# Side chain replacements in a nanobody designed against MtrR

The target is MtrR, a helix-turn-helix transcriptional regulator from Bacillota, and the sequence shown may be just one domain of it.

Target sequence: MDNENESREKLIICAKKEFMEKGFEKASLRAICSAAGLTTGAIYFFFKDKNGLFGAVVDEPLQRLINAIEQHFSEDMETDITEFQHTSGDHDEFAEMMISALYADRDAMLILLEKSSGSRYEGIVDRFVEMIEKHNMALANYYLAAFPDKCVNEYMLHWFSHVQINAFVHLLTHVEEKEDAVREIKPVMDMLVETWLKYVIE

Starting nanobody (VHH): EVQLQASGGGLVQAGGSLRLSCAASRSISTLDTMGWYRQAPGKQRELVASISISGITNYPDSVKGRFAISRDNAENTVYLQMNSLKPEDTAVYYCNTENILRDEFWGQGTQVTVSS

Predicted structure:
Amino acid sequence: MDNENESREKLIICAKKEFMEKGFEKASLRAICSAAGLTTGAIYFFFKDKNGLFGAVVDEPLQRLINAIEQHFSEDMETDITEFQHTSGDHDEFAEMMISALYADRDAMLILLEKSSGSRYEGIVDRFVEMIEKHNMALANYYLAAFPDKCVNEYMLHWFSHVQINAFVHLLTHVEEKEDAVREIKPVMDMLVETWLKYVIE
Amino acid sequence: EVQLQASGGGLVQAGGSLRLSCAASRSISTLDTMGWYRQAPGKQRELVASISISGITNYPDSVKGRFAISRDNAENTVYLQMNSLKPEDTAVYYCNTENILRDEFWGQGTQVTVSS
Repeated sequence: MDNENESREKLIICAKKEFMEKGFEKASLRAICSAAGLTTGAIYFFFKDKNGLFGAVVDEPLQRLINAIEQHFSEDMETDITEFQHTSGDHDEFAEMMISALYADRDAMLILLEKSSGSRYEGIVDRFVEMIEKHNMALANYYLAAFPDKCVNEYMLHWFSHVQINAFVHLLTHVEEKEDAVREIKPVMDMLVETWLKYVIE
Repeated sequence: EVQLQASGGGLVQAGGSLRLSCAASRSISTLDTMGWYRQAPGKQRELVASISISGITNYPDSVKGRFAISRDNAENTVYLQMNSLKPEDTAVYYCNTENILRDEFWGQGTQVTVSS
């Protein structure tokens, strides 16, 4: 029993290295097993297939990111939109929560976000952008209820939605240490929050 | 893997109301899209209501203004309030969820019968 857990964990550790180096498509199951001292049958036994093994590397980071975004969306919908831009403490808390989720296992998160081509996780960043865009549209419409003469600039809303998620992805790839990432994301978030209403609502 | 259980169906007279519930076996994320579909005998399954992660709802014209979808994340439950029911609303109603990976999970249906 404990030997099976050790074998499973060895495969995950070795898979993580292979996926980071080669990406999902080019990663070799044979190379992973050889590095772990196990047969390819062990991968099929524990994980079913290559996507199952990839999932074992990235599913926990994925769930952490989902939880952080979900908490943020809930807090946004409870906040008065006119106060939204003036509450810098709330944006710092979200940024720290996102950074904590991203950096809890930075390598696994990078594999999920940048090394998943060909897997069932392919396009996950675009899926997050879609969800953020829907949320931003809901926020914009809530704001517009108080200002019936204004409308949404849909291109700018779309553009900001991409920038929001990709700012964190870019940070993750360029800043290795969590403490540095927390410091560097703050001016990015300040800029986005301060300009969002100015350019999305016209 | 999520198991969905739909309930609240039954027999009701035209003009009446029913509230369907769809309970999830474990926590469901607000990032999951939730929906209700219906299927009458011999017909294709059709969307009746959906609710996005941000609470944006969508309804076909056939039920718009009469049906309302809502979600209760604390209870891991999605509701469909059906008002002003018509005999053509008679069908088996199914709830579903789709996660961020676009995996779909379907509940077993609950029968709604609207008598004239």

The site spans the target's helical residues from Leu62 to Met77 and from Ile124 to Ala138, plus the loop residues Arg120 and Tyr121. Numbering is sequential along each chain, with no antibody scheme applied.

All structures and binding outcomes here are computed, not measured. Each trial modifies the parent, meaning the best nanobody so far. The starting design has no reliable pose on the target, so its contacts are unknown.

## 1. Ile56Met + Leu101Thr

Ile56 in CDR2 becomes a more flexible methionine, and Leu101 in CDR3 a small, polar threonine. The predicted effect is negative. The variant has no dependable pose either, so contacts offer no explanation.

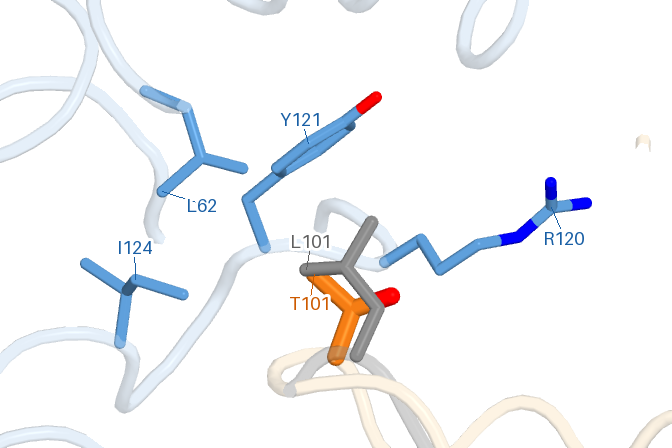
Leu101Thr near Leu62, Tyr121 and Ile124, with the old side chain gray, the new one orange and target residues blue. Dashes in these pictures mark polar contacts in a single prediction; the text goes by what most predictions agree on, which may be fewer bonds.

## 2. Ser54Asn + Leu101Val

This pair puts an amide at CDR2 position 54 and shortens Leu101 while keeping it hydrophobic. It ranks worse, with placement still uncertain. Both trials so far shrink Leu101, but neither isolates that replacement.

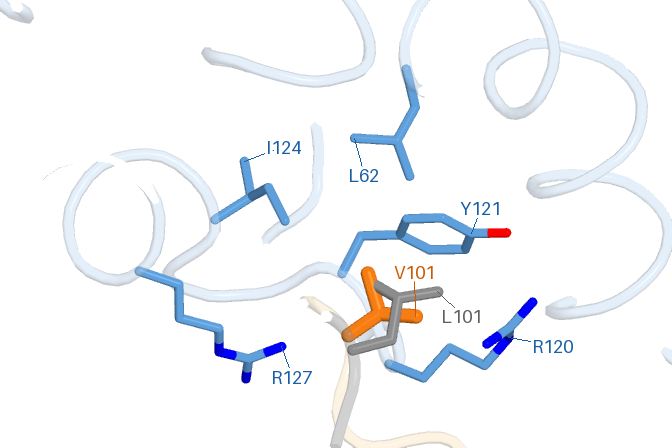
Leu101Val with target Leu62, Tyr121 and Ile124.

## 3. Asn99Gln

The amide side chain at CDR3 position 99 grows by one methylene. Computed binding goes down, and without a trustworthy pose the cause is unclear.

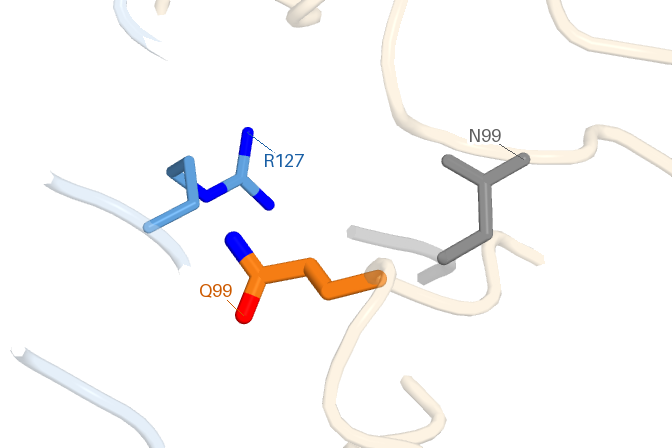
Asn99Gln beside target Arg127.

## 4. Gly55Tyr + Asn58Lys + Arg102Gly

CDR2 acquires an aromatic ring and a positive charge, while CDR3 gives up an arginine. Predicted binding is essentially unchanged. No clear pose emerges, and the starting design remains the parent.

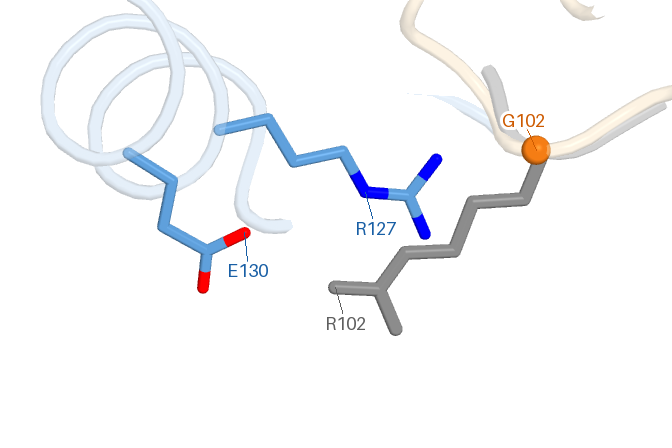
Arg102Gly with target Arg127 and Glu130.

## 5. Ser54Ala + Gly55Tyr + Ile56Val

Three consecutive CDR2 residues change, removing a hydroxyl, adding a phenol ring and trimming a branched side chain. The result is a large predicted gain, and this becomes the parent.

There is now a credible pose. Ala54 rests against the target's Phe73, Lys134 and His135, and Val56 against Lys134. Tyr55 hydrogen-bonds to Glu70 and lies on Phe73, Ser74 and Met77. A ring plausibly suits this partly hydrophobic surface, but the same tyrosine brings no predicted gain in trial 4, so the credit belongs to the set.

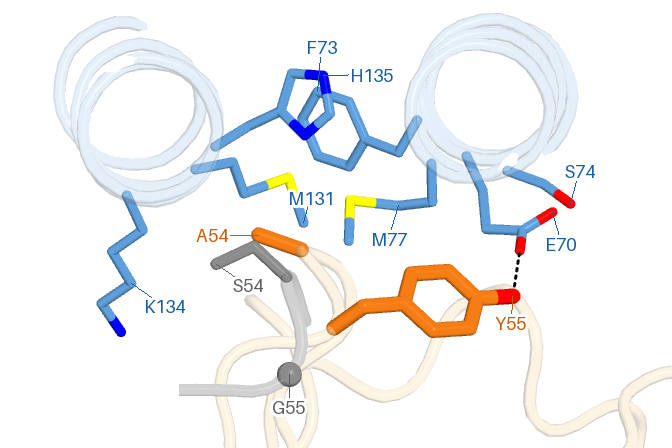
Ser54Ala + Gly55Tyr with target Glu70, Phe73, Met77, Lys134 and His135.

## 6. Ser29Arg + Ala54Trp + Val56Ala

Ser29 in CDR1 hydrogen-bonds to target Asn67, Ala54 sits against Phe73, Lys134 and His135, and Val56 touches Lys134. The variant ranks far worse and has no reliable pose. Tryptophan may crowd the space alanine occupies, though either accompanying replacement could also be responsible.

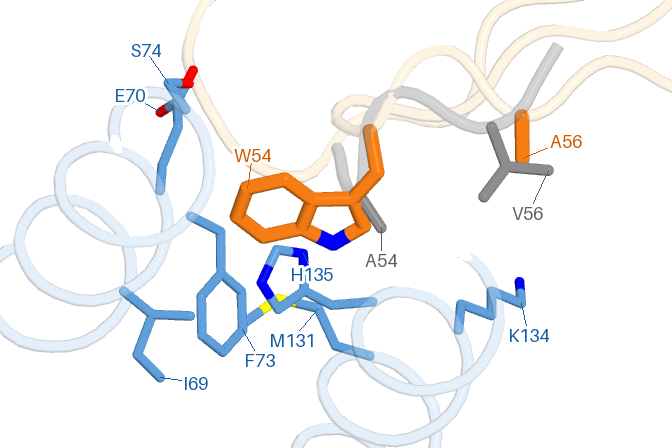
Ala54Trp + Val56Ala with target Phe73, Lys134 and His135.

## 7. Ala54Ser + Arg102Gly

Ala54, beside Phe73, Lys134 and His135, reverts to serine. Arg102 lies along target Arg127, despite their like charges, and forms a salt bridge with Glu130. Computed binding drops.

Ser54 keeps only His135, and Gly102 merely grazes Arg127. The nanobody's Ile53 picks up Phe73, but Tyr55 loses its hydrogen bond to Glu70. Reduced packing and the missing salt bridge are both plausible costs.

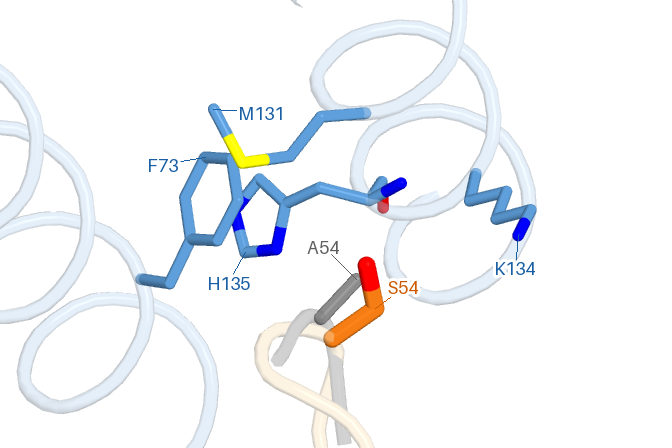
Ala54Ser with target Phe73, Lys134 and His135.

## 8. Ser29Leu + Ile53Lys + Tyr55Trp

Ser29 bonds to target Asn67, Ile53 in CDR2 contacts Glu70 and Met131, and Tyr55 bonds to Glu70 while covering Phe73, Ser74 and Met77. The predicted loss is large, and the pose becomes uncertain. Removing both hydroxyls and placing a charge beside Met131 could each contribute.

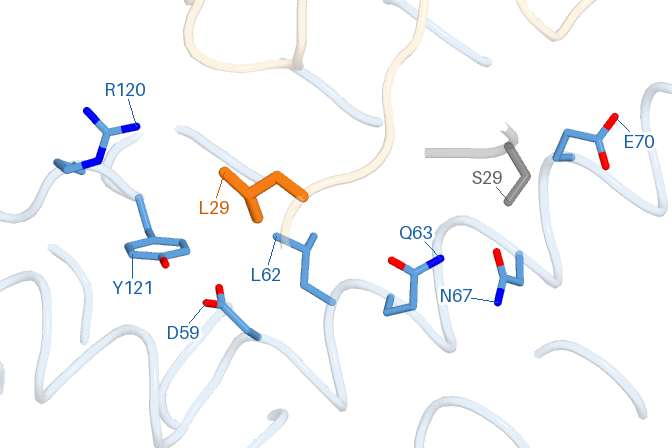
Ser29Leu, laid onto the parent's pose, with target Gln63, Asn67 and Glu70.

## 9. Ser29Lys + Asp32Ser

Both positions are in CDR1, where Ser29 bonds to target Asn67 and Asp32 only brushes Met131. Computed binding falls sharply, leaving no convincing pose. Since Asp32 makes so little contact, Ser29 is the likelier culprit, although the aspartate might help shape the loop.

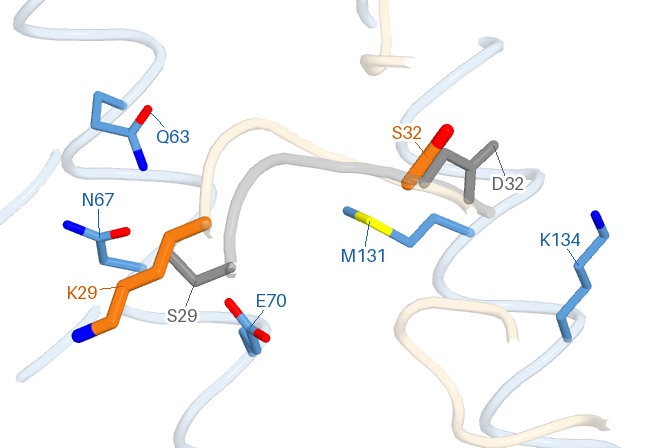
Ser29Lys + Asp32Ser with target Asn67, Glu70 and Met131.

## 10. Met34Leu + Ile53Met

Met34 in CDR1 has no consistent target contact, while Ile53 leans on Glu70 and Met131. The predicted effect is positive, and both replacements carry forward.

Leu34 also makes no lasting contact, but Met53 reaches Phe73 and Lys134, and the pose shifts. The nanobody's Leu31 now meets Ile66 and Ile69, and the Thr30 backbone bonds to Glu70. Ser29 trades Asn67 for Glu70, Thr30 leaves Ile66, and Ala54 leaves Phe73. Flexible methionine may let the loops settle more snugly, though an indirect effect of Leu34 is possible.

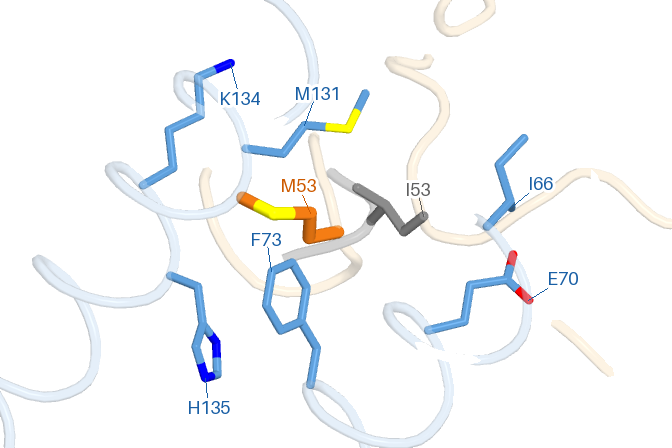
Ile53Met with target Glu70, Phe73, Met131 and Lys134.

## 11. Ser29Phe + Ile100Glu + Asp103Ile

Ser29 now bonds to target Glu70. In CDR3, Ile100 nestles among Ile124, Arg127, Phe128 and Met131, with a backbone hydrogen bond to Arg127, and Asp103 forms a salt bridge with Arg120. This combination ranks far worse and cannot be placed reliably. It removes polar partners and puts a carboxylate into a largely hydrophobic patch, any of which could be costly.

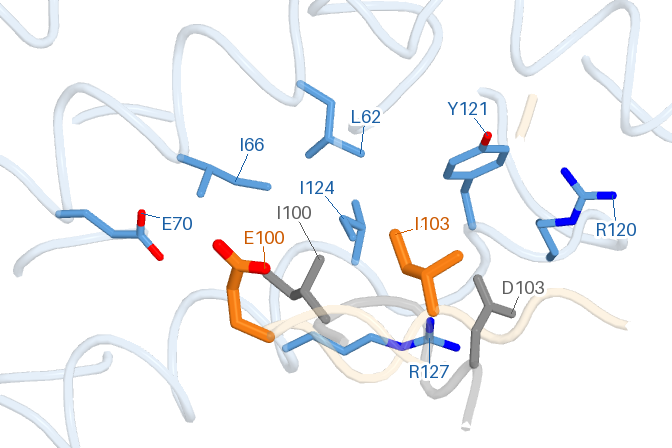
Ile100Glu + Asp103Ile with target Arg120, Ile124 and Arg127.

## 12. Tyr55Ala + Asp103Ser

In the shifted pose, Tyr55 covers target Met77 and Ala138 and hydrogen-bonds to His135, while Asp103 pairs with Arg120. A large predicted loss follows, with no settled pose. The pair probably weakens CDR2 and CDR3 anchors together, in unknown proportions.

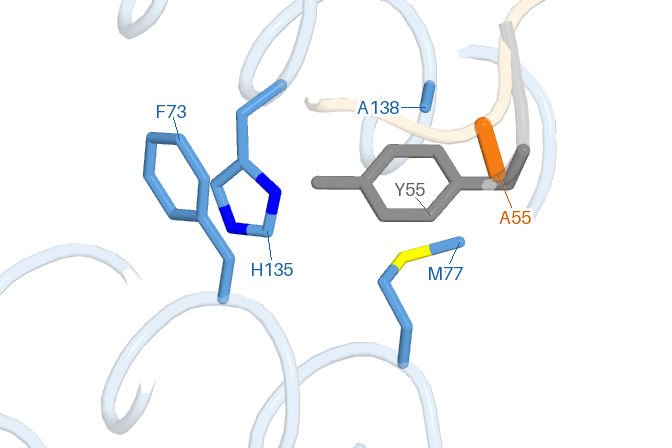
Tyr55Ala, laid onto the parent's pose, with target Met77, His135 and Ala138.

## 13. Arg102Gly + Asp103Arg

Arg102 rests on target Arg127, and Asp103 is the partner of Arg120. The predicted effect is strongly negative, and the pose is no longer dependable. Trial 7 retains a pose with Gly102, albeit on an earlier parent, which suggests that reversing the charge opposite Arg120 is the bigger problem.

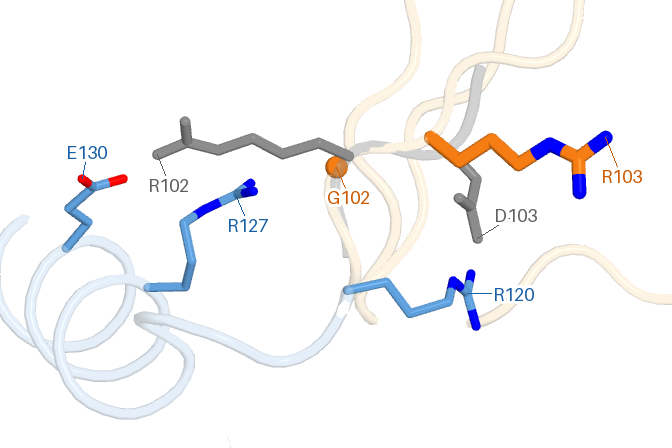
Arg102Gly + Asp103Arg, laid onto the parent's pose, with target Arg120, Arg127 and Glu130.

## 14. Ser52Ile

Ser52 in CDR2 makes only glancing contact with target Lys134. With isoleucine there, computed binding goes up, and the variant becomes the parent. Ile52 packs against Met131, so the likely benefit is hydrophobic contact that a small hydroxyl side chain cannot supply.

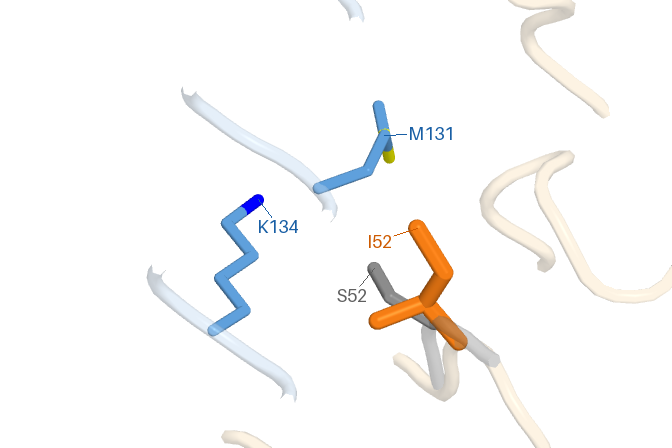
Ser52Ile with target Met131 and Lys134.

## 15. Val56Gln

Val56 sits against target Lys134. Replacing it gives a predicted loss. Gln56 only skims Lys134 and Ala138, and in CDR1, Thr30 gains packing on Glu70 while Ser29 loses its bond to that residue. Compact, nonpolar valine probably fits the lysine's hydrocarbon stem better than a flexible amide does.

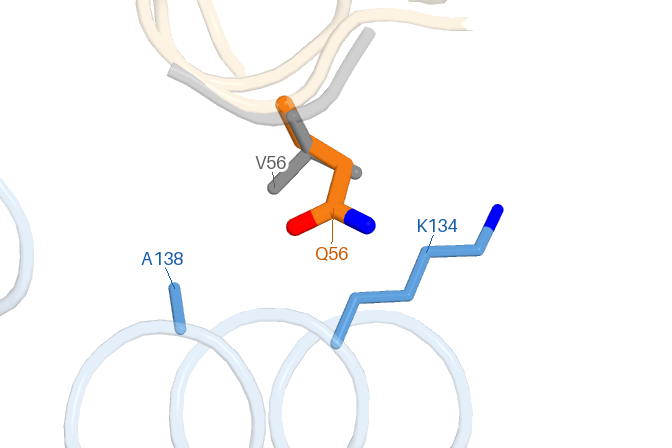
Val56Gln with target Lys134 and Ala138.

## 16. Ser29Asn + Leu31Phe + Arg102Asn

Ser29 bonds to target Glu70, and Leu31 contacts Ile66, Ile69, Glu70 and Phe73. Arg102 lies along Arg127 and bridges to Glu130. The variant ranks worse.

Phe31 keeps the leucine's contacts and adds Phe128 and Met131, but Asn29 hardly reaches Gln63 and Ile66, and Asn102 only grazes Arg127. Thr30 swaps its backbone bond to Glu70 for packing. The lost polar interactions may outweigh the extra packing, so phenylalanine's own effect stays unresolved.

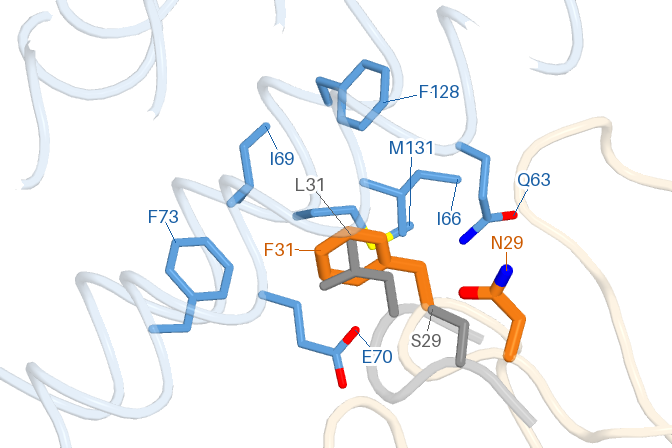
Ser29Asn + Leu31Phe with target Ile66, Glu70, Phe73, Phe128 and Met131.

## 17. Tyr55Lys

Tyr55 lies across target Met77, His135 and Ala138 and hydrogen-bonds to His135. With lysine, computed binding goes down. Lys55 makes only faint contact with Met77, and Ser29 loses its bond to Glu70. A thin, charged chain apparently cannot stand in for the broad ring and its hydroxyl.

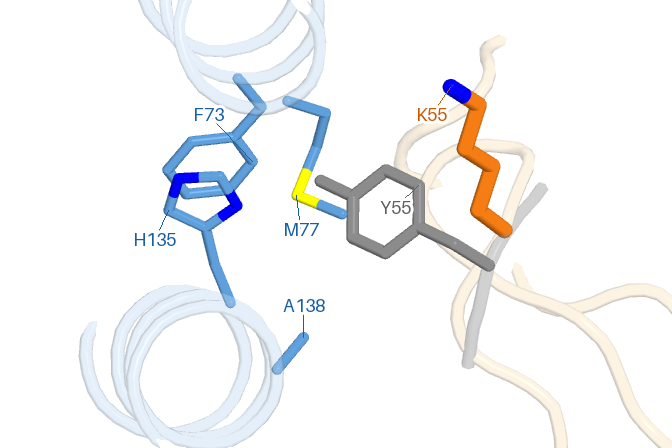
Tyr55Lys with target Met77, His135 and Ala138.

## 18. Tyr55Val

The same tyrosine, with its packing and its bond to His135, gives way to a small hydrophobic residue. The predicted loss is large. Val55 scarcely reaches Met77, and the bond between Ser29 and Glu70 again disappears. Hydrophobicity alone seems insufficient here, though the contacts do not explain why valine fares worse than lysine.

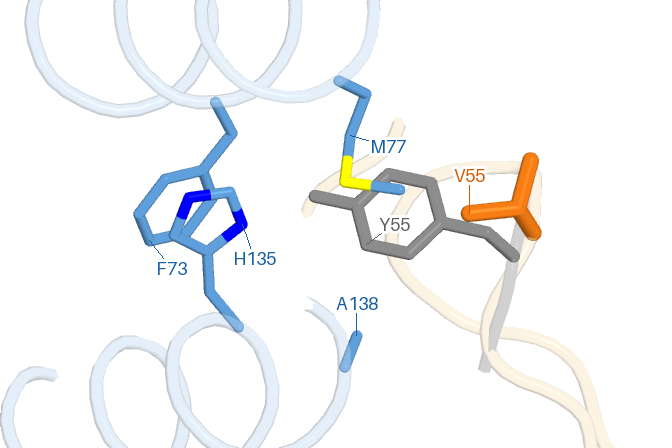
Tyr55Val with target Met77, His135 and Ala138.

## The resulting design

The best design comes from trial 14 and carries Met34Leu + Ser52Ile + Ile53Met + Ser54Ala + Gly55Tyr + Ile56Val. It ranks far better than the start and has a confidently predicted interface.

Final sequence: EVQLQASGGGLVQAGGSLRLSCAASRSISTLDTLGWYRQAPGKQRELVASIIMAYVTNYPDSVKGRFAISRDNAENTVYLQMNSLKPEDTAVYYCNTENILRDEFWGQGTQVTVSS

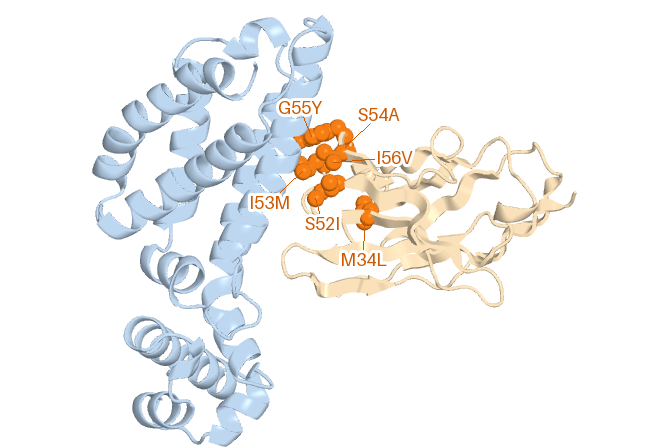
The final complex, with the target pale blue, the nanobody pale orange and side chains that differ from the start as orange spheres.

## What the predictions favor against MtrR

In CDR2, the predictions favor nonpolar packing: Ile52 on target Met131, Met53 on Phe73, Met131 and His135, and Val56 on Lys134. Tyr55 supplies a ring for Met77 and Ala138 along with a hydrogen bond to His135. Single replacements support the choices at 52, 55 and 56, whereas the case for Met53 and a small Ala54 rests on combinations.

In CDR1, the modelled interface uses small hydroxyl residues, Ser29 and Thr30, to bond with target Glu70, and hydrophobic Leu31 to cover Ile66, Ile69 and Phe73. In CDR3, it uses aliphatic Ile100 against Ile124, Arg127 and Phe128, and Leu101 against Leu62 and Tyr121. Complementary charges complete it, with Arg102 facing Glu130 and Asp103 facing Arg120.

The predictions disfavor lysine or valine at 55 and glutamine at 56. They also argue against enlarging Ser29 or Ala54, charging Ile100, or removing either salt bridge, although those replacements are only tested alongside others.